# Nanobody swaps against a thioesterase domain-containing protein

A protein surface built from β-strands and their connecting loops poses an awkward chemical problem when acidic, basic and nonpolar side chains lie close together. A binder must cover the nonpolar parts while leaving each charge a partner or access to water. The target here was such a surface on a thioesterase domain-containing protein, and the binder was a 120-residue nanobody (VHH). All structures and binding outcomes below were computed, and none was measured.

Target sequence: MSTLAIESEFCLDQGFELVDHGEGWTTLACYVRARHANRHGNAHGGLLAALLDTSMGMAVRTSGRVDNLGTASLTVNYLKPARGRIAVHARVRRCGRTLAFCEAEARNGDDDVVATASAVFAVAPGAV

Starting nanobody: QVKLQQSGGGLVQPGGSLRLSCAASESLHYFYTMGWYRQAPGNQRELVATIIVAVGIKYADSVKGRFTISRDNAKNTVYLQMNNLEPGDTAVYYCNLKRGRIGEPREEYWGQGTQVTVSS

Backbone model:
């Protein structure tokens, strides 16, 4: 895979954007729209969880050494209501032969952390 | 060690304009926040403007509509265009860049400061 891109129809339908990436990390963004939000205009926790999960999962793919087989666990702490444009910064904390461990944080337009996350992904060695 | 070199300050009449520059010794690509603060004598340092990468730009209420923050990634330089300057804008202006993704050492860098004086 020569170019990292968001390919999931679900993620594209939500308007997830890959803003930047490097070895072991990604930055994604999403603008919270009415369809993503509760009646008060704040992001649904599921939207944030999806953005965080996608960001961490794509960070695993930046290593070039493993295939990401899917999320094994995801933990999200919601710290503040989220509105408007949200950016997620994600990184690989550790990547072994069968598991990758990641962490991420989501920030709003005031540079407040609105959520944090950790995840474990099942992985397999990529090209040998 | 990242170095930030500021330029562009000085003395200006009310209503005038200045552009501040802050050149980084490394690529702006790795910074998640790039901004300007100011400090007048006897006051605490206050945020003027900041770029929050992937999210947007935040301005202090006192400068909205008059100041514009921007950057030039090819020159590794952050700018503050200051228009319609008022005596209350007199201060030392500092650029501030932050990097360090989650789980990395958090690093914050400050420029040396530049005096902006708006005569009354």
């Amino acid at each position: 895979m020569s170019t990292l891109a968001i390919e999931s129809e679900f993620c594209l339908d939500q308007g997830f954007e890959l803003v930047d990436h490097g070895e072991g990390w990604t930055t994604l963004a999403c603008y919270v729209r009415a369809r993503h939000a509760n009646r008060h205009g704040n992001a649904h926790g599921g939207l944030l969880a999806a953005l965080l999960d996608t960001s961490m999962g794509m960070a695993v793919r930046t290593s070039g050494r493993v295939d990401n087989l899917g999320t094994a666990s995801l933990t999200v702490n919601y710290l503040k209501p989220a509105r408007g444009r949200i950016a997620v910064h994600a990184r690989v904390r550790r990547c072994g032969r069968t598991l990758a461990f990641c962490e991420a944080e989501a920030r709003n337009g005031d540079d407040d952390v609105v959520a944090t996350a950790s995840a474990v992904f099942a992985v397999a060695p990529g090209a040998v | 060690q990242v170095k930030l070199q500021q330029s562009g300050g000085g003395l200006v009449q009310p209503g005038g304009s200045l552009r501040l520059s802050c050149a980084a010794s490394e690529s702006l690509h790795y910074f998640y926040t790039m901004g300007w603060y100011r400090q007048a004598p006897g006051n605490q340092r206050e945020l003027v403007a900041t770029i929050i990468v992937a999210v947007g730009i935040k301005y202090a209420d006192s400068v909205k509509g008059r100041f514009t923050i921007s950057r030039d990634n090819a020159k590794n330089t952050v700018y503050l265009q200051m228009n319609n300057l008022e005596p209350g804008d007199t201060a030392v202006y500092y650029c501030n860049l932050k990097r360090g993704r989650i789980g990395e050492p958090r690093e914050e860098y400050w420029g040396q400061g530049t005096q902006v004086t708006v005569s009354s």

Numbering runs sequentially along each chain and follows no antibody scheme. A script chose the swaps, all in the nanobody's three binding loops, CDR1 to CDR3. Each candidate was compared with the parent sequence, meaning the best design up to that point.

## 1. Ile52Glu

The first candidate replaced Ile52 in CDR2 with glutamate. The starting nanobody had no reliable placement on the target, so the isoleucine had no assignable contacts.

The swap was predicted to hurt binding and was dropped. The candidate also failed to settle on a site, leaving no contacts to explain the decline.

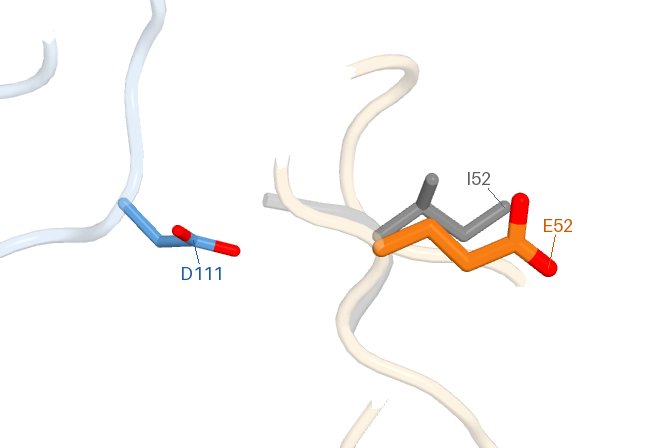
Ile52Glu near target Asp111, with the old binder laid onto the new pose; in close-ups the old side chain is gray, the new one orange and target residues blue. Each close-up shows one of several predicted models, with close polar atoms joined by dashes; the text goes by what most predictions agree on, which may be fewer bonds.

## 2. Val53Asn + Val55Glu + Gly103Glu

Two CDR2 valines became polar, and a CDR3 glycine became acidic. None had known partners in the unplaced parent.

With these swaps, the modelled interaction was undermined, and the parent stayed. The position remained uncertain. Losing nonpolar surface or adding negative charge may have mattered, but the effects could not be separated.

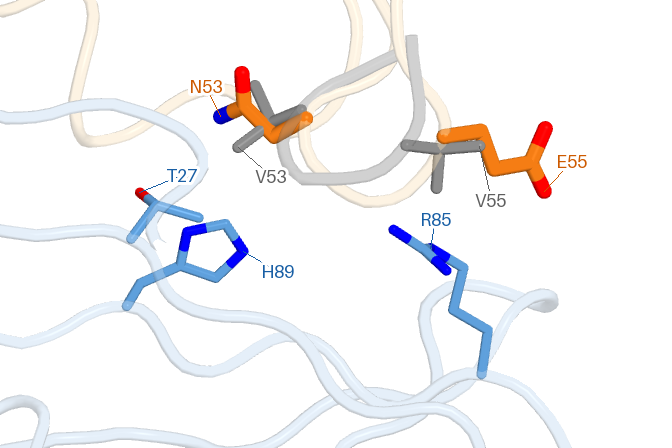
Val53Asn and Val55Glu with target Thr27, Arg85 and His89, the old binder laid onto the new pose.

## 3. Ala54Leu + Gly103Lys

This candidate enlarged Ala54 in CDR2 and put a positive charge at Gly103 in CDR3. Again, the old residues had no dependable contacts.

The computed verdict was destabilizing for binding, and the pair was discarded. No trustworthy pose emerged. Both charges had now been tried at position 103 without benefit, though always alongside other swaps.

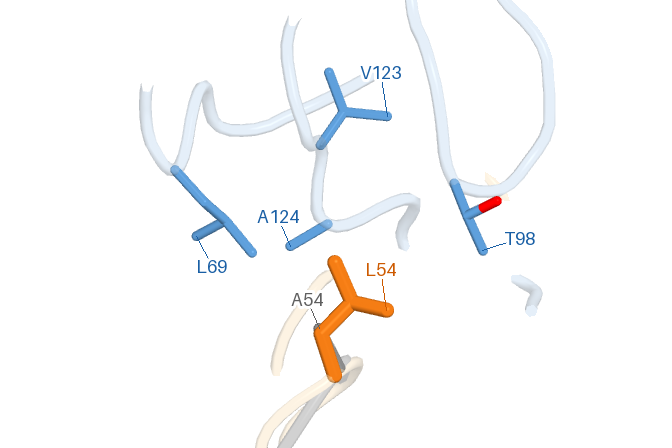
Ala54Leu with target Leu69, Thr98, Val123 and Ala124, the old binder laid onto the new pose.

## 4. Tyr30Phe + Ala54Gly + Arg101Leu

These swaps removed a hydroxyl from CDR1, a methyl from CDR2 and a positive charge from CDR3. None of the old residues had an established partner.

Relative to the parent sequence, the candidate was predicted to bind better, and all three swaps were carried forward. The nanobody now had a defined position. The Gly54 backbone hydrogen-bonded to target Arg85, Leu101 lay against target His89, Arg91 and Glu105, and Phe30 made no consistent contact. Glycine may have allowed a closer approach, and leucine may have avoided repulsion from target Arg91, but no swap could be credited alone.

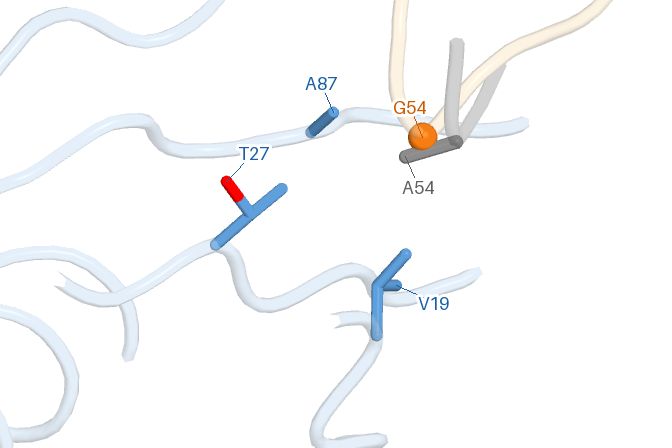
Ala54Gly with target Val19, Thr27 and Ala87.

## 5. Gly54Gln + Ile102Tyr + Glu104Trp

Three binder residues grew larger. Gly54 had bonded through its backbone to target Arg85. Ile102 had made a backbone hydrogen bond to target Glu105 and rested on target Thr116, while Glu104 had formed salt bridges with target Arg91 and Arg93.

The combination hurt predicted binding severely and was rejected. The nanobody lost its defined position. Crowding was a plausible cause, though it could not be traced to one site.

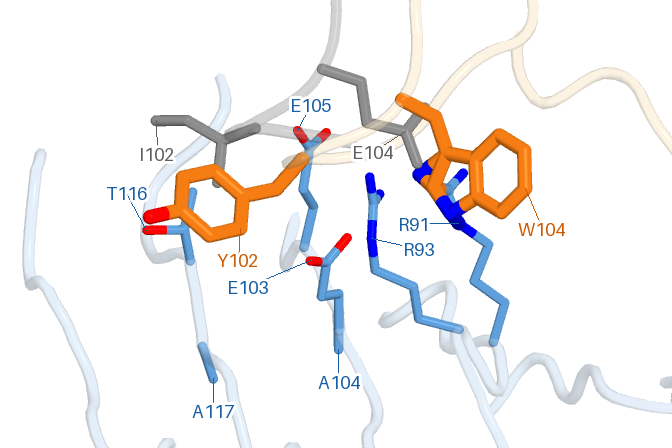
Ile102Tyr and Glu104Trp with target Arg91, Arg93, Glu105, Thr116 and neighbors.

## 6. Leu101Met

Leu101 in CDR3, which lay against target His89, Arg91 and Glu105, became the longer, unbranched methionine.

The modelled interaction was essentially undisturbed, so leucine stayed. Methionine kept those contacts and also reached target Glu103 and Ala104. Its greater flexibility may have offset the wider coverage.

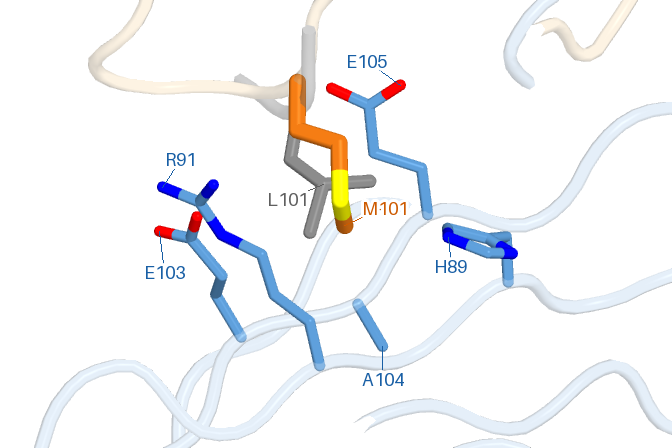
Leu101Met with target His89, Arg91, Glu103, Ala104 and Glu105.

## 7. Glu104Asn

The binder's Glu104, paired with target Arg91 and Arg93, became a shorter, neutral asparagine.

The swap was computed to be about neutral for binding and was not kept. Asn104 lost both salt bridges and only grazed target Arg91. Those bridges apparently contributed little, as often happens when water competes for the charges.

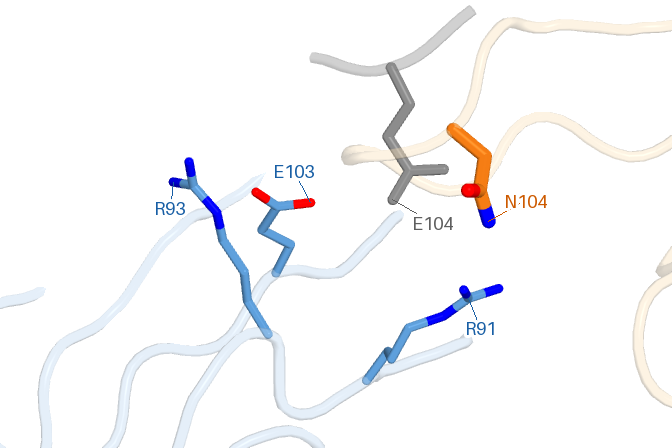
Glu104Asn with target Arg91, Arg93 and Glu103.

## 8. Tyr32Val

Tyr32 in CDR1 was cut down to valine. The tyrosine had leaned on target His89 and Arg107 and hydrogen-bonded to that arginine.

This candidate was expected to bind better than the parent sequence and replaced it. Val32 still touched both target residues, without the hydrogen bond, and the binder's Leu101 gained a backbone hydrogen bond to target Glu105. Removing the ring may have let CDR3 settle closer to the strand.

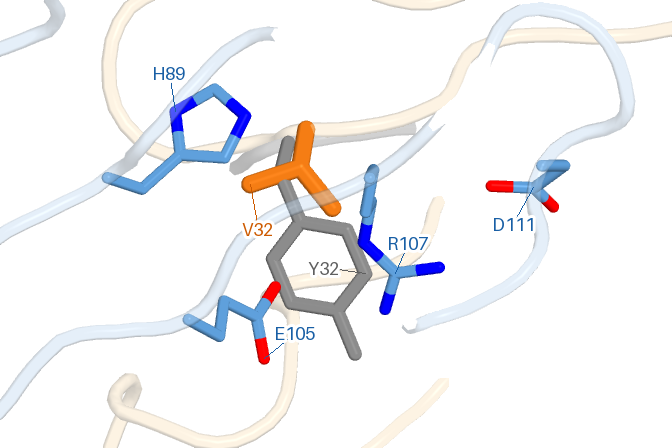
Tyr32Val with target His89, Glu105, Arg107 and Asp111.

## 9. Lys58Arg

Lys58 in CDR2 had formed a salt bridge with Asp110 in a target loop. Arginine kept the charge but spread it over a broader group.

The swap left predicted binding about the same, and lysine was retained. In place of the salt bridge, Arg58 lay against target Asp110 and hydrogen-bonded to its backbone. The two arrangements seemed to be an even trade.

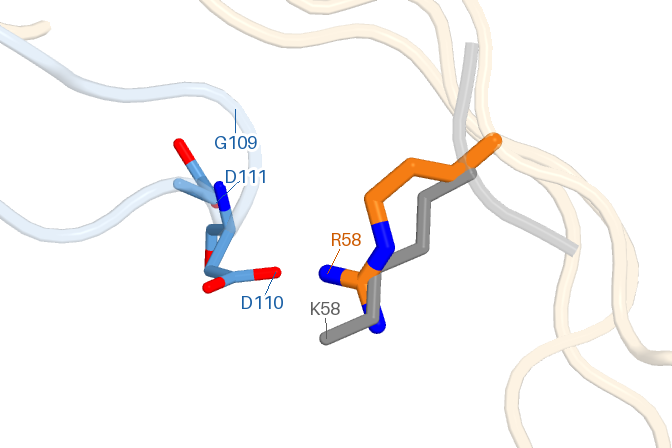
Lys58Arg with target Gly109, Asp110 and Asp111.

## 10. Thr33Ser + Leu101Ile

Thr33 in CDR1 had rested against target Asp111. Leu101 in CDR3 had touched target Glu105 and bonded to it through the backbone. One swap removed a methyl, and the other moved a branch closer to the main chain.

Together they reinforced the modelled interaction, and both entered the parent sequence. Ser33 hydrogen-bonded to target Asp111, while Ile101 covered target His89, Glu103, Ala104 and Glu105. Serine may have aimed its hydroxyl more freely, and isoleucine may have fitted the strands better, but this candidate could not apportion the gain.

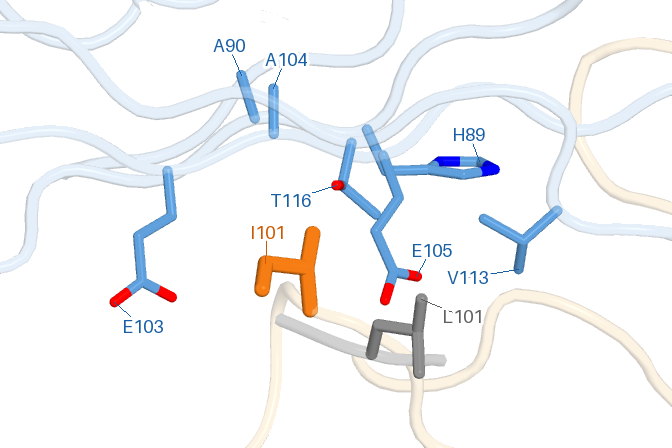
Leu101Ile with target His89, Glu103, Ala104, Glu105 and neighbors.

## 11. Ile102Leu

Ile102 in CDR3, which by now only brushed target Arg91, became leucine.

The computed verdict was stabilizing for binding, and the swap was carried forward. Leu102 nestled against target Trp25 and His89. Branching farther from the backbone probably brought its methyl groups within reach of these rings, which offer good surfaces for nonpolar contact.

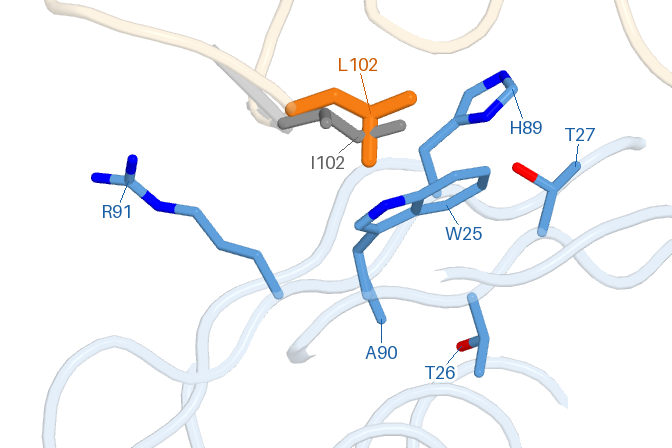
Ile102Leu with target Trp25, His89, Arg91 and neighbors.

## 12. Ile101Leu

This candidate returned binder position 101 to leucine. Ile101 had covered target His89, Glu103, Ala104 and Glu105 and made a backbone hydrogen bond to target Arg91.

Relative to the parent sequence, it was predicted to bind worse, so isoleucine stayed. Leu101 kept the backbone bond and the other contacts but lost target His89. Elsewhere, the binder's His29 lost a hydrogen bond to target Asp20. This isolated a preference for isoleucine in this background. Since methionine had earlier reached similar residues without gain, the advantage may have come from β-branching, which favors an extended backbone.

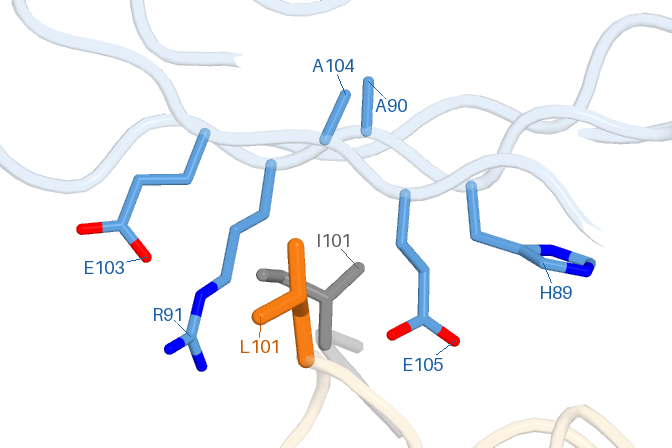
Ile101Leu with target His89, Arg91, Glu103, Ala104 and Glu105.

## 13. Phe30Asn + Ile101Trp

Phe30 in CDR1, in marginal contact with target Trp25, became asparagine. Ile101, seated across target His89 and Glu103 to Glu105 and bonded to target Arg91, became tryptophan.

The pair was predicted to hurt binding greatly and was discarded. No reliable placement remained. The indole may have been too large for the space, although the loss of Phe30 could also have disturbed CDR1.

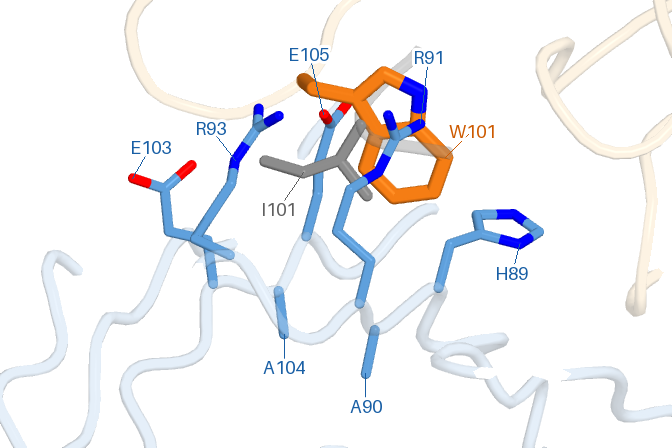
Ile101Trp with target His89, Arg91, Arg93, Glu103, Ala104 and Glu105.

## 14. Ile101Tyr

Here Ile101 alone was replaced, putting a phenol ring where it had contacted target His89, Arg91 and Glu103 to Glu105.

Due to this swap, the modelled interaction was weakened, and the parent stayed. Tyr101 made a backbone hydrogen bond to target Glu105 and rested on target Thr116, while the binder's Leu102 lost touch with target Trp25. The ring apparently shifted CDR3 along the sheet, at its neighbor's expense.

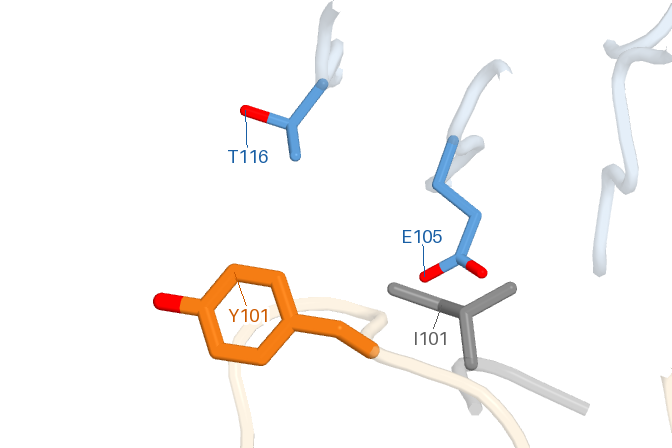
Ile101Tyr with target Glu105 and Thr116, the old binder laid onto the new pose.

## 15. Ser33Glu

Ser33 in CDR1, hydrogen-bonded to target Asp111, became glutamate.

The swap was computed to be strongly destabilizing for binding and was rejected. The nanobody no longer held a dependable position. Glutamate probably brought a bulkier, negatively charged group up against the target aspartate, where threonine and serine had both been small and neutral.

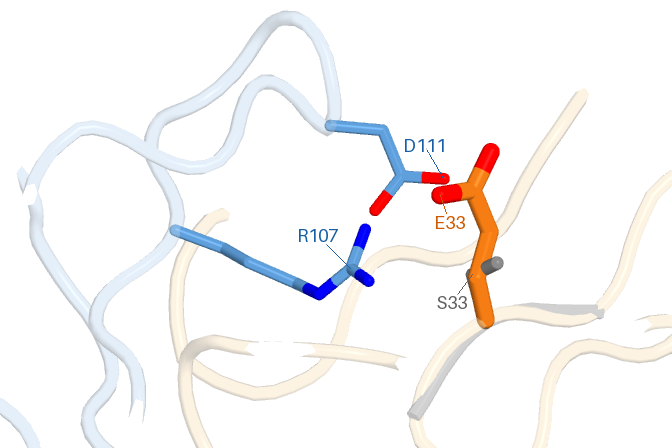
Ser33Glu with target Arg107 and Asp111, the variant laid onto the earlier design's pose.

## 16. Gly54Arg

Gly54 in CDR2, whose backbone hydrogen-bonded to target Arg85, became arginine.

This candidate was expected to bind far worse than the parent sequence, and glycine stayed. Yet Arg54 kept the backbone bond, formed a salt bridge with target Asp20, hydrogen-bonded to the backbone of target Val19 and lay against target Val19 and Thr27. These contacts did not explain the loss. The loop may need a conformation that only glycine adopts easily, which would fit the poorer designs carrying alanine, leucine or glutamine here.

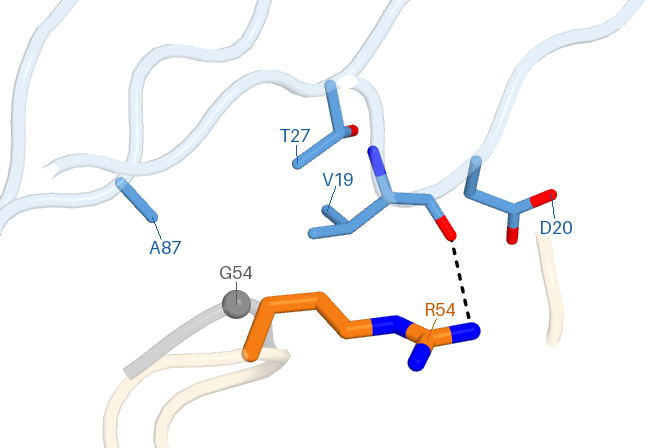
Gly54Arg with target Val19, Asp20, Thr27 and Ala87.

## The resulting design

Candidate 11 was the best overall, with a confidently modelled interface and far better predicted binding than the start. It carried Tyr30Phe + Tyr32Val + Thr33Ser + Ala54Gly + Arg101Ile + Ile102Leu.

Final nanobody: QVKLQQSGGGLVQPGGSLRLSCAASESLHFFVSMGWYRQAPGNQRELVATIIVGVGIKYADSVKGRFTISRDNAKNTVYLQMNNLEPGDTAVYYCNLKRGILGEPREEYWGQGTQVTVSS

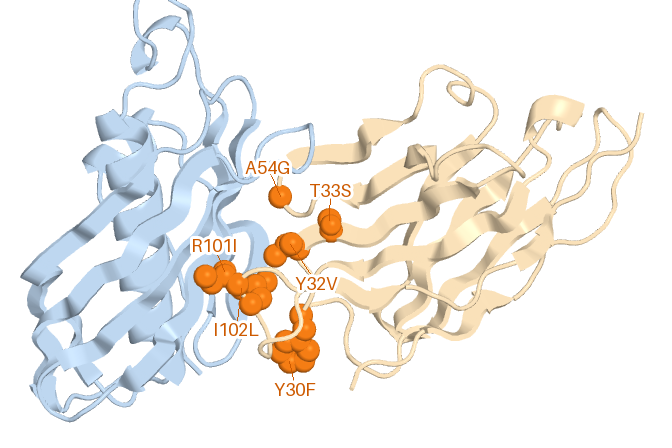
The whole final complex, with the target pale blue, the binder pale orange and side chains that differ from the start as orange spheres.

## What the predictions favored

The predictions favored modest aliphatic side chains around target His89, which met the binder's Val32, Val53, Ile101 and Leu102. Valine beat tyrosine at position 32, isoleucine was preferred at 101, and leucine at 102 reached target Trp25. The binder's His29 also touched that tryptophan and hydrogen-bonded to target Asp20.

The target's loop from Asn108 to Asp111 was met by a small hydroxyl at binder position 33 and by Lys58 and Lys98, which paired with target Asp110 and Asp111 respectively. Arginine served about equally at 58. Lys98, never varied, also sat near the like charge of target Arg107. In CDR2, Ile52 covered target Gly109 to Asp111, Val55 covered target Arg85 to Ala87 and Asn108, and glycine was favored at 54.

The predictions argued against a side chain at binder position 54, an aromatic ring at 101, and an acid at 33 or 52. Salt bridges were a poor guide on their own: those of Glu104 were dispensable, and the one gained by Arg54 came with a large predicted loss.